User: The target is an auto-transporter adhesin head GIN domain-containing protein from Bacteroidota.

Target sequence: MANVDHPNKQGVFEVVSSFAIKRRGEFYFLGQIKEGKLEVDWYLNITLNSSLALTIKVDTIEDIEITGEKSSYKLIISKEDPEMLDLLLGMSIENEYVDVTINGED

Starting nanobody, numbered sequentially: QVQLVEYGGGSVQAGGYLRLSCVASGSIRSVYFMGWYRQAPGKERELVASITILGSTKYADSVKGRFTISRDNAKNTVYLQMNSLKPEDTAVYYCAAKKYSRGRRVYWGQGTQVTVSS

Folding the sequences together gives this model.
């Protein structure tokens, strides 16, 4: 029996920390790519429970270099309305692995 | 798509109470926000109360302490308990839902009339 990792899964991203800048309408994920790859206009998949599955669009990716570290970090930026920003802040996403997909949820 | 149906509107005297409900159906996964808006004649539609999927609530200043929003996830239903009603609460009340899919979509019910007589 095939274990279905959906064909649109492209990688895994570890979210180390997250935050918002509300007056810019932006939410930020700081972390590292752990498997595969991540591109602009792809999605981070955050599943909290059976009723909540968010497919957060990647609008911008910035490379973050930390002096003295060999690993590179990525800063993922998503444009979001105020209600989504409040929700994402309330989820306190940190130290979490999320799947990267090409398509968002219909 | 998301369908929203409001129940519980009607007429009551000032000081009375009503409970509105909004039943959501259809493709409701990733509905992250539900709320009640109202529109009185000659006024703009305004947010009355909202609740997120995680239970965080917000209220318009004019209804704080009198109205309570709540959600029953098992029934996909959001309630607005309206106590100490005033004539200025008279309006059409609309349920709204925001879903995060292929752009942000906002869905509206058809509205239910609430009339508060002095």
């Amino acid at each position: 029996m095939a274990n279905v990792d959906h064909p649109n899964k492209q990688g895994v991203f570890e979210v180390v920390s997250s935050f918002a800048i509300k007056r810019r309408g932006e939410f930020y994920f700081l972390g590292q790519i752990k498997e595969g790859k991540l591109e602009v206009d792809w999605y981070l998949n955050i599943t909290l429970n059976s009723s909540l599955a968010l497919t957060i669009k990647v609008d911008t990716i910035e490379d973050i270099e930390i002096t003295g570290e060999k690993s590179s970090y990525k800063l993922i930026i998503s444009k979001e309305d105020p209600e989504m920003l409040d929700l994402l802040l309330g989820m306190s996403i940190e130290n979490e692995y999320v799947d990267v997909t090409i398509n968002g949820e219909d | 798509q998301v369908q929203l149906v409001e129940y519980g509107g009607g007429s009551v005297q000032a000081g009375g109470y009503l409970r509105l409900s909004c039943v959501a159906s259809g493709s409701i996964r990733s509905v992250y926000f539900m709320g009640w808006y109202r529109q009185a004649p000659g006024k703009e539609r305004e947010l009355v109360a909202s609740i997120t999927i995680l239970g965080s609530t917000k209220y318009a200043d004019s209804v704080k302490g009198r109205f309570t929003i709540s959600r029953d996830n098992a029934k996909n239903t959001v309630y607005l308990q309206m106590n100490s009603l005033k004539p200025e609460d008279t309006a059409v009340y609309y349920c709204a839902a925001k879903k995060y899919s292929r752009g942000r979509r906002v869905y509206w019910g058809q509205g239910t009339q609430v009339t508060v007589s002095s």

Reply: Every structure and binding outcome here is computed rather than measured.

User: How would S30F change the binder's engagement with the target?

Reply: It is predicted to weaken engagement greatly. The binder's S30, in CDR1, hydrogen-bonds to the backbone of target A53. Phenylalanine cannot make that bond and may be too bulky here, and the mutant finds no reliable placement.

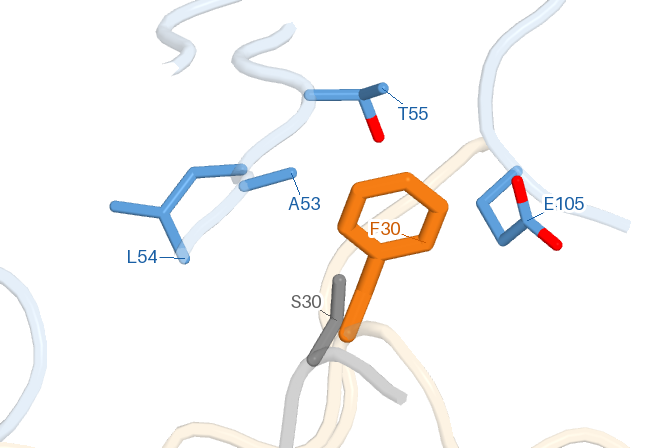
S30F near target A53, L54 and T55, with the old side chain gray, the new one orange and target residues blue. These views use one predicted model apiece and draw its polar contacts as dashes; the discussion ignores those that don't recur across predictions.

User: If Y32A/R102G were made, would binding suffer?

Reply: No, predicted binding improves, making this the working design. In CDR1, Y32 hydrogen-bonded to target D81 and lay against helical E83, M84 and L87, whereas alanine only grazes nearby leucines. In CDR3, position 102 trades a salt bridge with target D106 for backbone hydrogen bonds to T55 and G104. The binder repositions and its K99 picks up D106. Neither change can be credited alone.

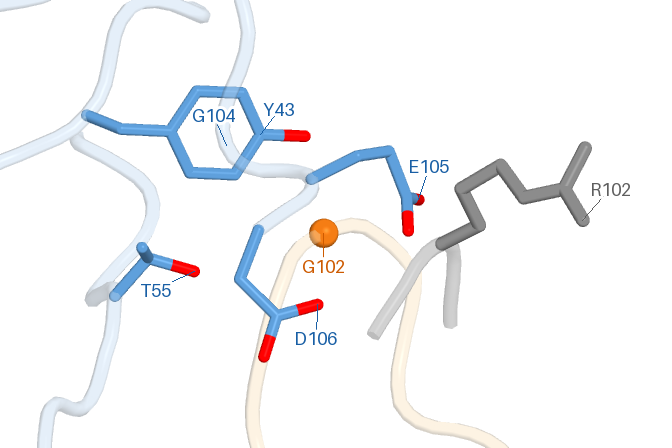
R102G near target T55, G104 and D106.

User: Is the S30M/S101D mutant an upgrade or a downgrade?

Reply: A predicted downgrade. M30 rests on target A53 and E105 but loses serine's hydrogen bond to D106. D101 gains a backbone bond to target E105, yet puts negative charge beside D106, which probably repels it. The binder's G102 also loses its backbone bonds.

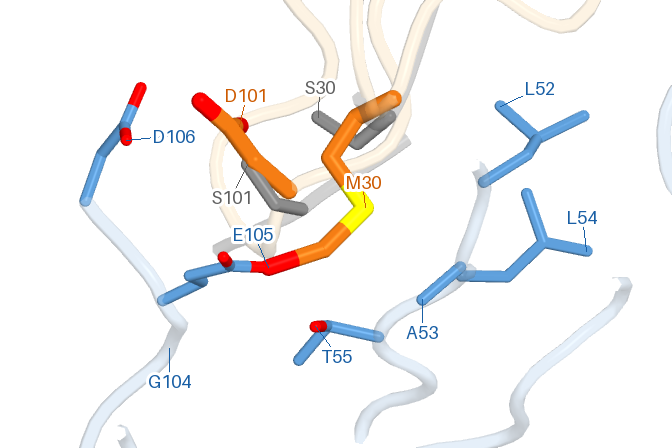
S30M/S101D near target A53, E105 and D106.

User: What would K99A do to engagement?

Reply: Modelled engagement drops sharply. Alanine cannot replace the salt bridge from this CDR3 lysine to target D106. The binder shifts, also losing K98's bridge to target E83 and Y100's backbone bond to T55, so K99 seems to anchor this arrangement.

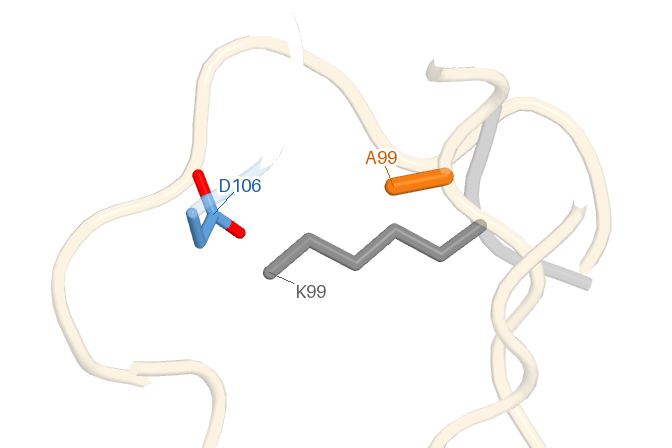
K99A near target D106.

User: Would binding suffer with V31I/I53V?

Reply: No, it is expected to hold about steady, and the working design stays. I31 brushes target L52, where valine had no lasting contact. In CDR2, V53 keeps isoleucine's contact with target L52 and adds L48. Both swaps preserve hydrophobic character, which may explain the tolerance.

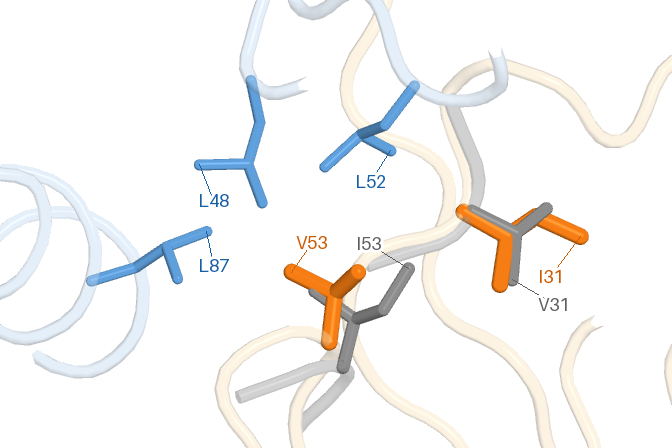
V31I/I53V near target L48, L52 and L87.

User: Is S30G/A32L/S101F an upgrade or a downgrade?

Reply: A large predicted upgrade, and the new working design. G30 exchanges serine's bond to target D106 for a backbone bond with S51. L32 settles against target L87, which alanine only skimmed, and F101 covers target strand residues A53 and L54, where serine had just glancing contacts nearby. The binder moves, giving up K99's salt bridge. Better hydrophobic coverage plausibly helps, though the changes share the credit.

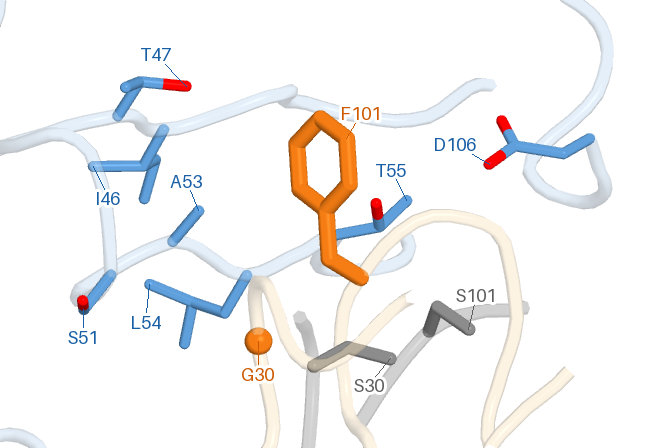
S30G and S101F near target S51, A53 and L54.

User: How would G102H/G103D/R104N affect engagement?

Reply: It weakens substantially in the prediction. The binder's glycines lose their backbone bonds to target T55, D106 and G104, with H102 leaning on K57 and D103 finding no stable partner. Neutral N104 gives up arginine's salt bridge to target E80, and the binder shifts. Adding negative charge while removing positive charge probably suits this acidic surface poorly.

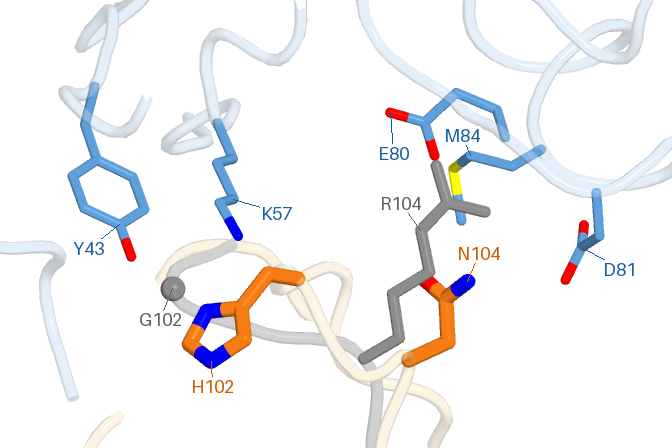
G102H and R104N near target K57, E80 and D81, with the old binder laid onto the new pose.

User: If G103T alone were made, would binding suffer?

Reply: No, computed binding improves, and the change joins the working design. Threonine keeps glycine's backbone bond to target G104. The binder's F101 gains contact with target D106, while G102's bond to D106 and R105's salt bridge to E105 disappear. These contacts do not clearly explain the gain; threonine may stiffen the loop.

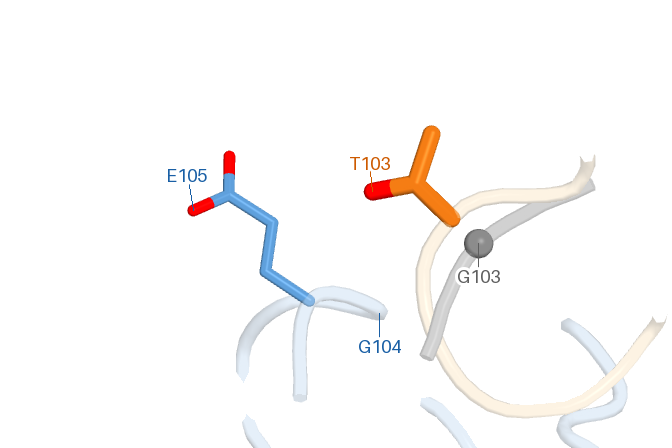
G103T near target G104 and E105.

User: Is R29K/L32I/G102K an upgrade or a downgrade?

Reply: A steep predicted downgrade, with no dependable binding position. In the working design, R29 hydrogen-bonds to target T47 and lies on A53, L32 meets L87 and M91, and G102's backbone bonds to T55. Lysine lacks arginine's flat bonding group, isoleucine branches differently from leucine, and K102 adds bulk. Any could be responsible.

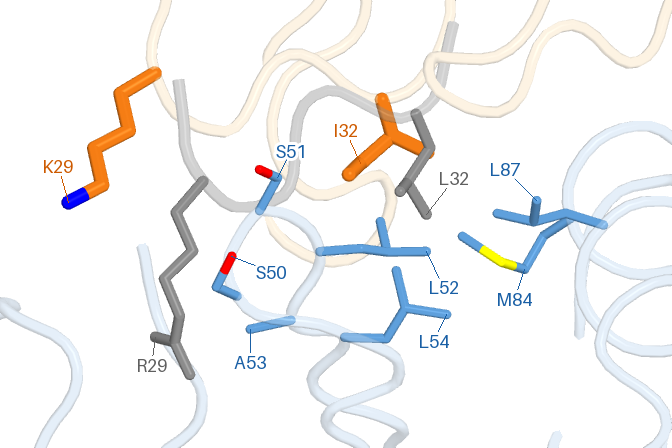
R29K and L32I near target A53, M84 and L87.

User: How would R29N change engagement?

Reply: Predicted engagement becomes much weaker. Asparagine only brushes target S51 and L52, losing arginine's hold on T47 and A53. This lone change suggests that arginine's reach or charge matters.

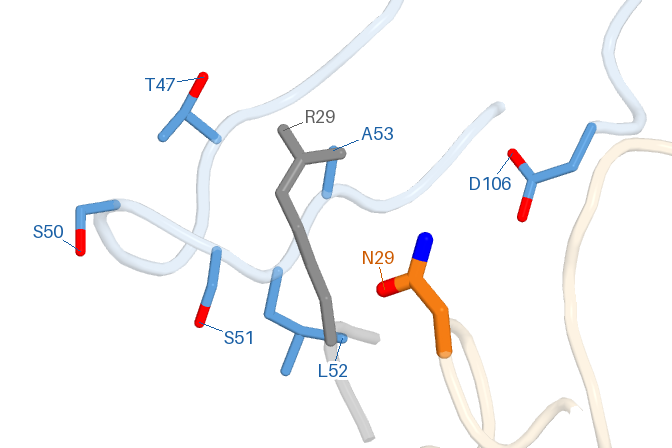
R29N near target T47, S51, L52 and A53.

User: Would L32A/G102A make binding suffer?

Reply: Yes, severely, according to the prediction. A32 retains only a faint touch on target L87 and loses M91. A102 keeps the backbone bond to target T55 and adds contact with Y43 and G104, but the binder's R29 and G30 lose their hydrogen bonds. Lost helix packing is a plausible cause, though not isolated.

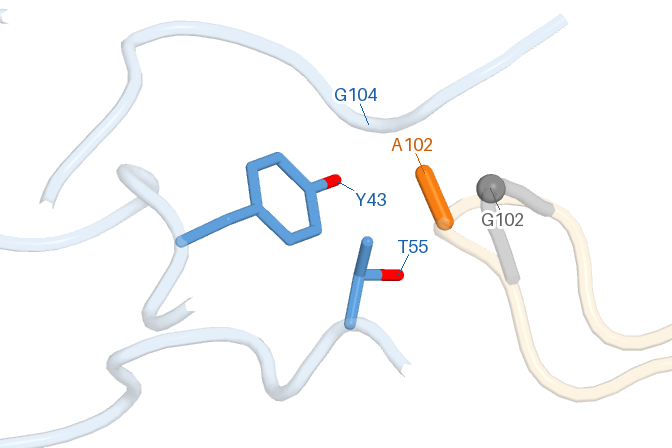
G102A near target Y43, T55 and G104, with the old binder laid onto the new pose.

User: Is T52S/G102R an upgrade or a downgrade?

Reply: Neither; it is a predicted sideways move, so the working design stands. Serine lacks the methyl group of CDR2's T52 and loosens contact with target L87. R102 keeps the backbone bond to target T55, forms a salt bridge with D106 and hydrogen-bonds to H6, N45, T101 and N103. Meanwhile, the binder's R29 releases target T47 and its F101 leaves D106, perhaps cancelling the gains.

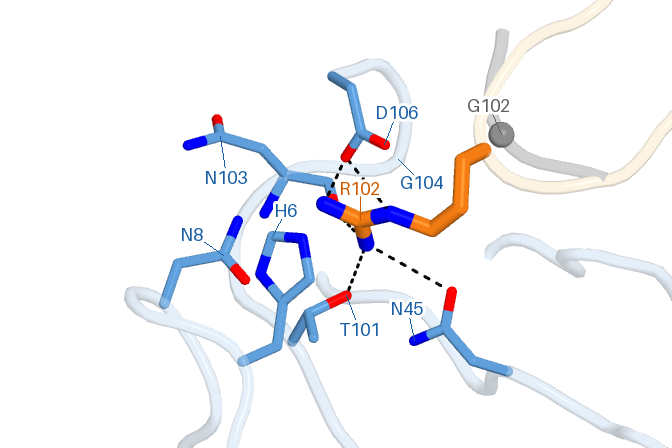
G102R near target H6, N45, T101, N103 and D106.

User: What would G30Y/S50N/T103L do to engagement?

Reply: It is expected to weaken badly, and no convincing complex emerges. The binder's G30 and T103 had backbone bonds to target S51 and G104, while its S50 had no persistent contact. Tyrosine may crowd position 30, as phenylalanine seemed to, but the other changes could contribute.

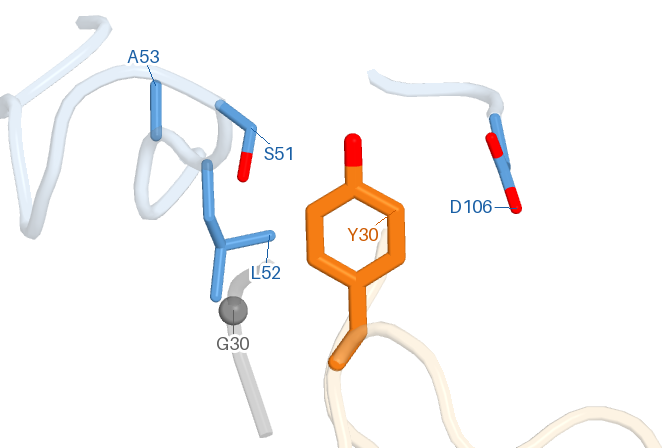
G30Y near target S51, L52 and A53.

User: If R29L/F101S/R104V were made, would binding suffer?

Reply: Yes, modelled binding suffers greatly. L29 still touches target A53 but cannot hydrogen-bond to T47. S101 swaps the ring's packing on target A53 and L54 for bonds to E105 and D106. V104 loses arginine's links to target E80 and T55. The new polar contacts apparently cannot offset these losses.

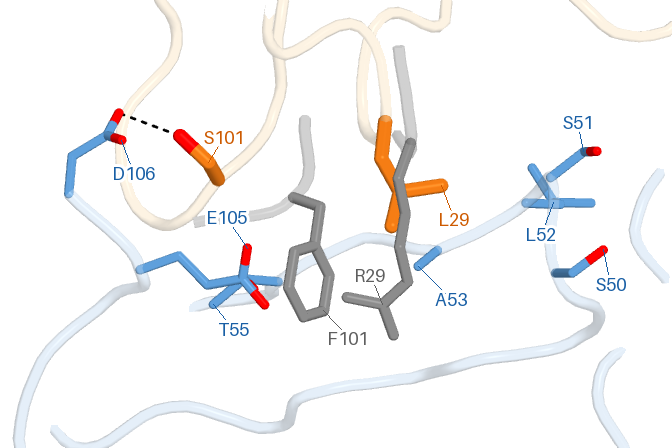
R29L and F101S near target A53, E105 and D106.

User: Is T52L/G102T an upgrade or a downgrade?

Reply: A major predicted downgrade, without a trustworthy placement. The binder's T52 sat against target L87, and its G102 bonded to T55. Leucine might overfill the first site, or branched threonine distort the loop at the second. Size alone seems insufficient to explain trouble at 102, since arginine was accommodated.

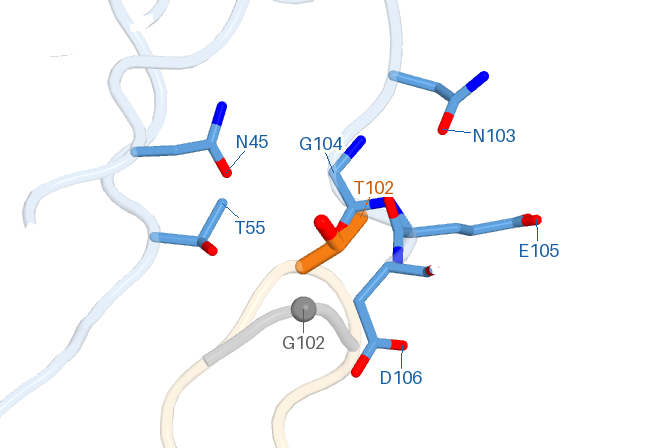
G102T near target N45, T55 and G104, with the mutant laid onto the earlier design's pose.

User: How would R29D change engagement?

Reply: It is predicted to weaken engagement drastically, leaving no well-defined binding position. Aspartate is probably too short to reproduce arginine's contacts with target T47 and A53, and it brings negative charge toward an acidic region.

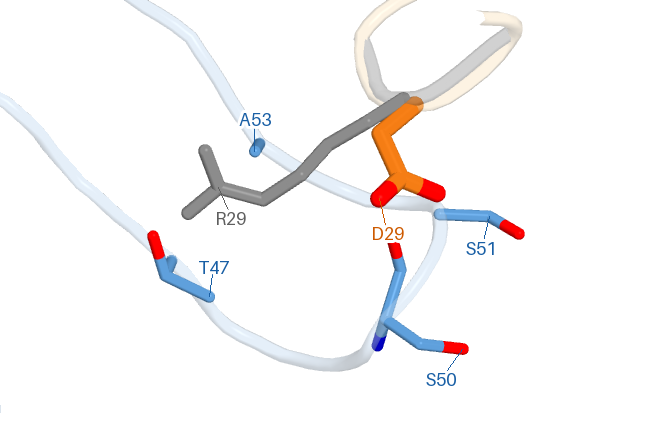
R29D near target T47, S51 and A53, with the mutant laid onto the earlier design's pose.

User: Which design is best overall, and what does this target want?

Reply: The best carries S30G/Y32L/S101F/R102G/G103T, and is predicted to bind far better than the start, with a confidently modelled interface.

Its sequence: QVQLVEYGGGSVQAGGYLRLSCVASGSIRGVLFMGWYRQAPGKERELVASITILGSTKYADSVKGRFTISRDNAKNTVYLQMNSLKPEDTAVYYCAAKKYFGTRRVYWGQGTQVTVSS

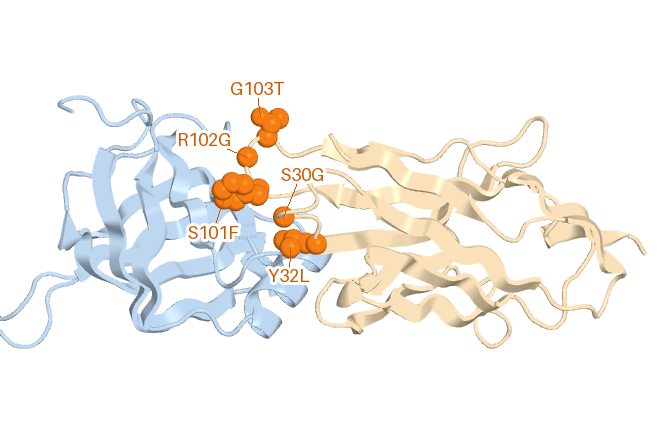
The final complex, with the target pale blue, the binder pale orange and side chains that differ from the start as orange spheres.

The predictions favor hydrophobic cover for the target's helical M84, L87 and M91, supplied by binder L32, F33, T52, L54 and Y100. Binder I53 covers target L52, and aromatic F101 covers target A53 and L54. Backbone hydrogen bonds secure the edges, from binder G30 to target S51, Y100 and G102 to T55, and T103 to G104. Long, positive side chains supply the rest: binder R29 reaches target T47, K98 pairs with E83, and R104 with E80.

Single changes support arginine at binder position 29, threonine over glycine at 103, and avoiding phenylalanine at 30. Combined changes suggest, less firmly, keeping 30 small, leucine at 32, phenylalanine at 101, and glycine or arginine at 102. The predictions also disfavor shrinking the hydrophobic contacts at 32 and 101 or placing acidic residues near the target's E105 and D106.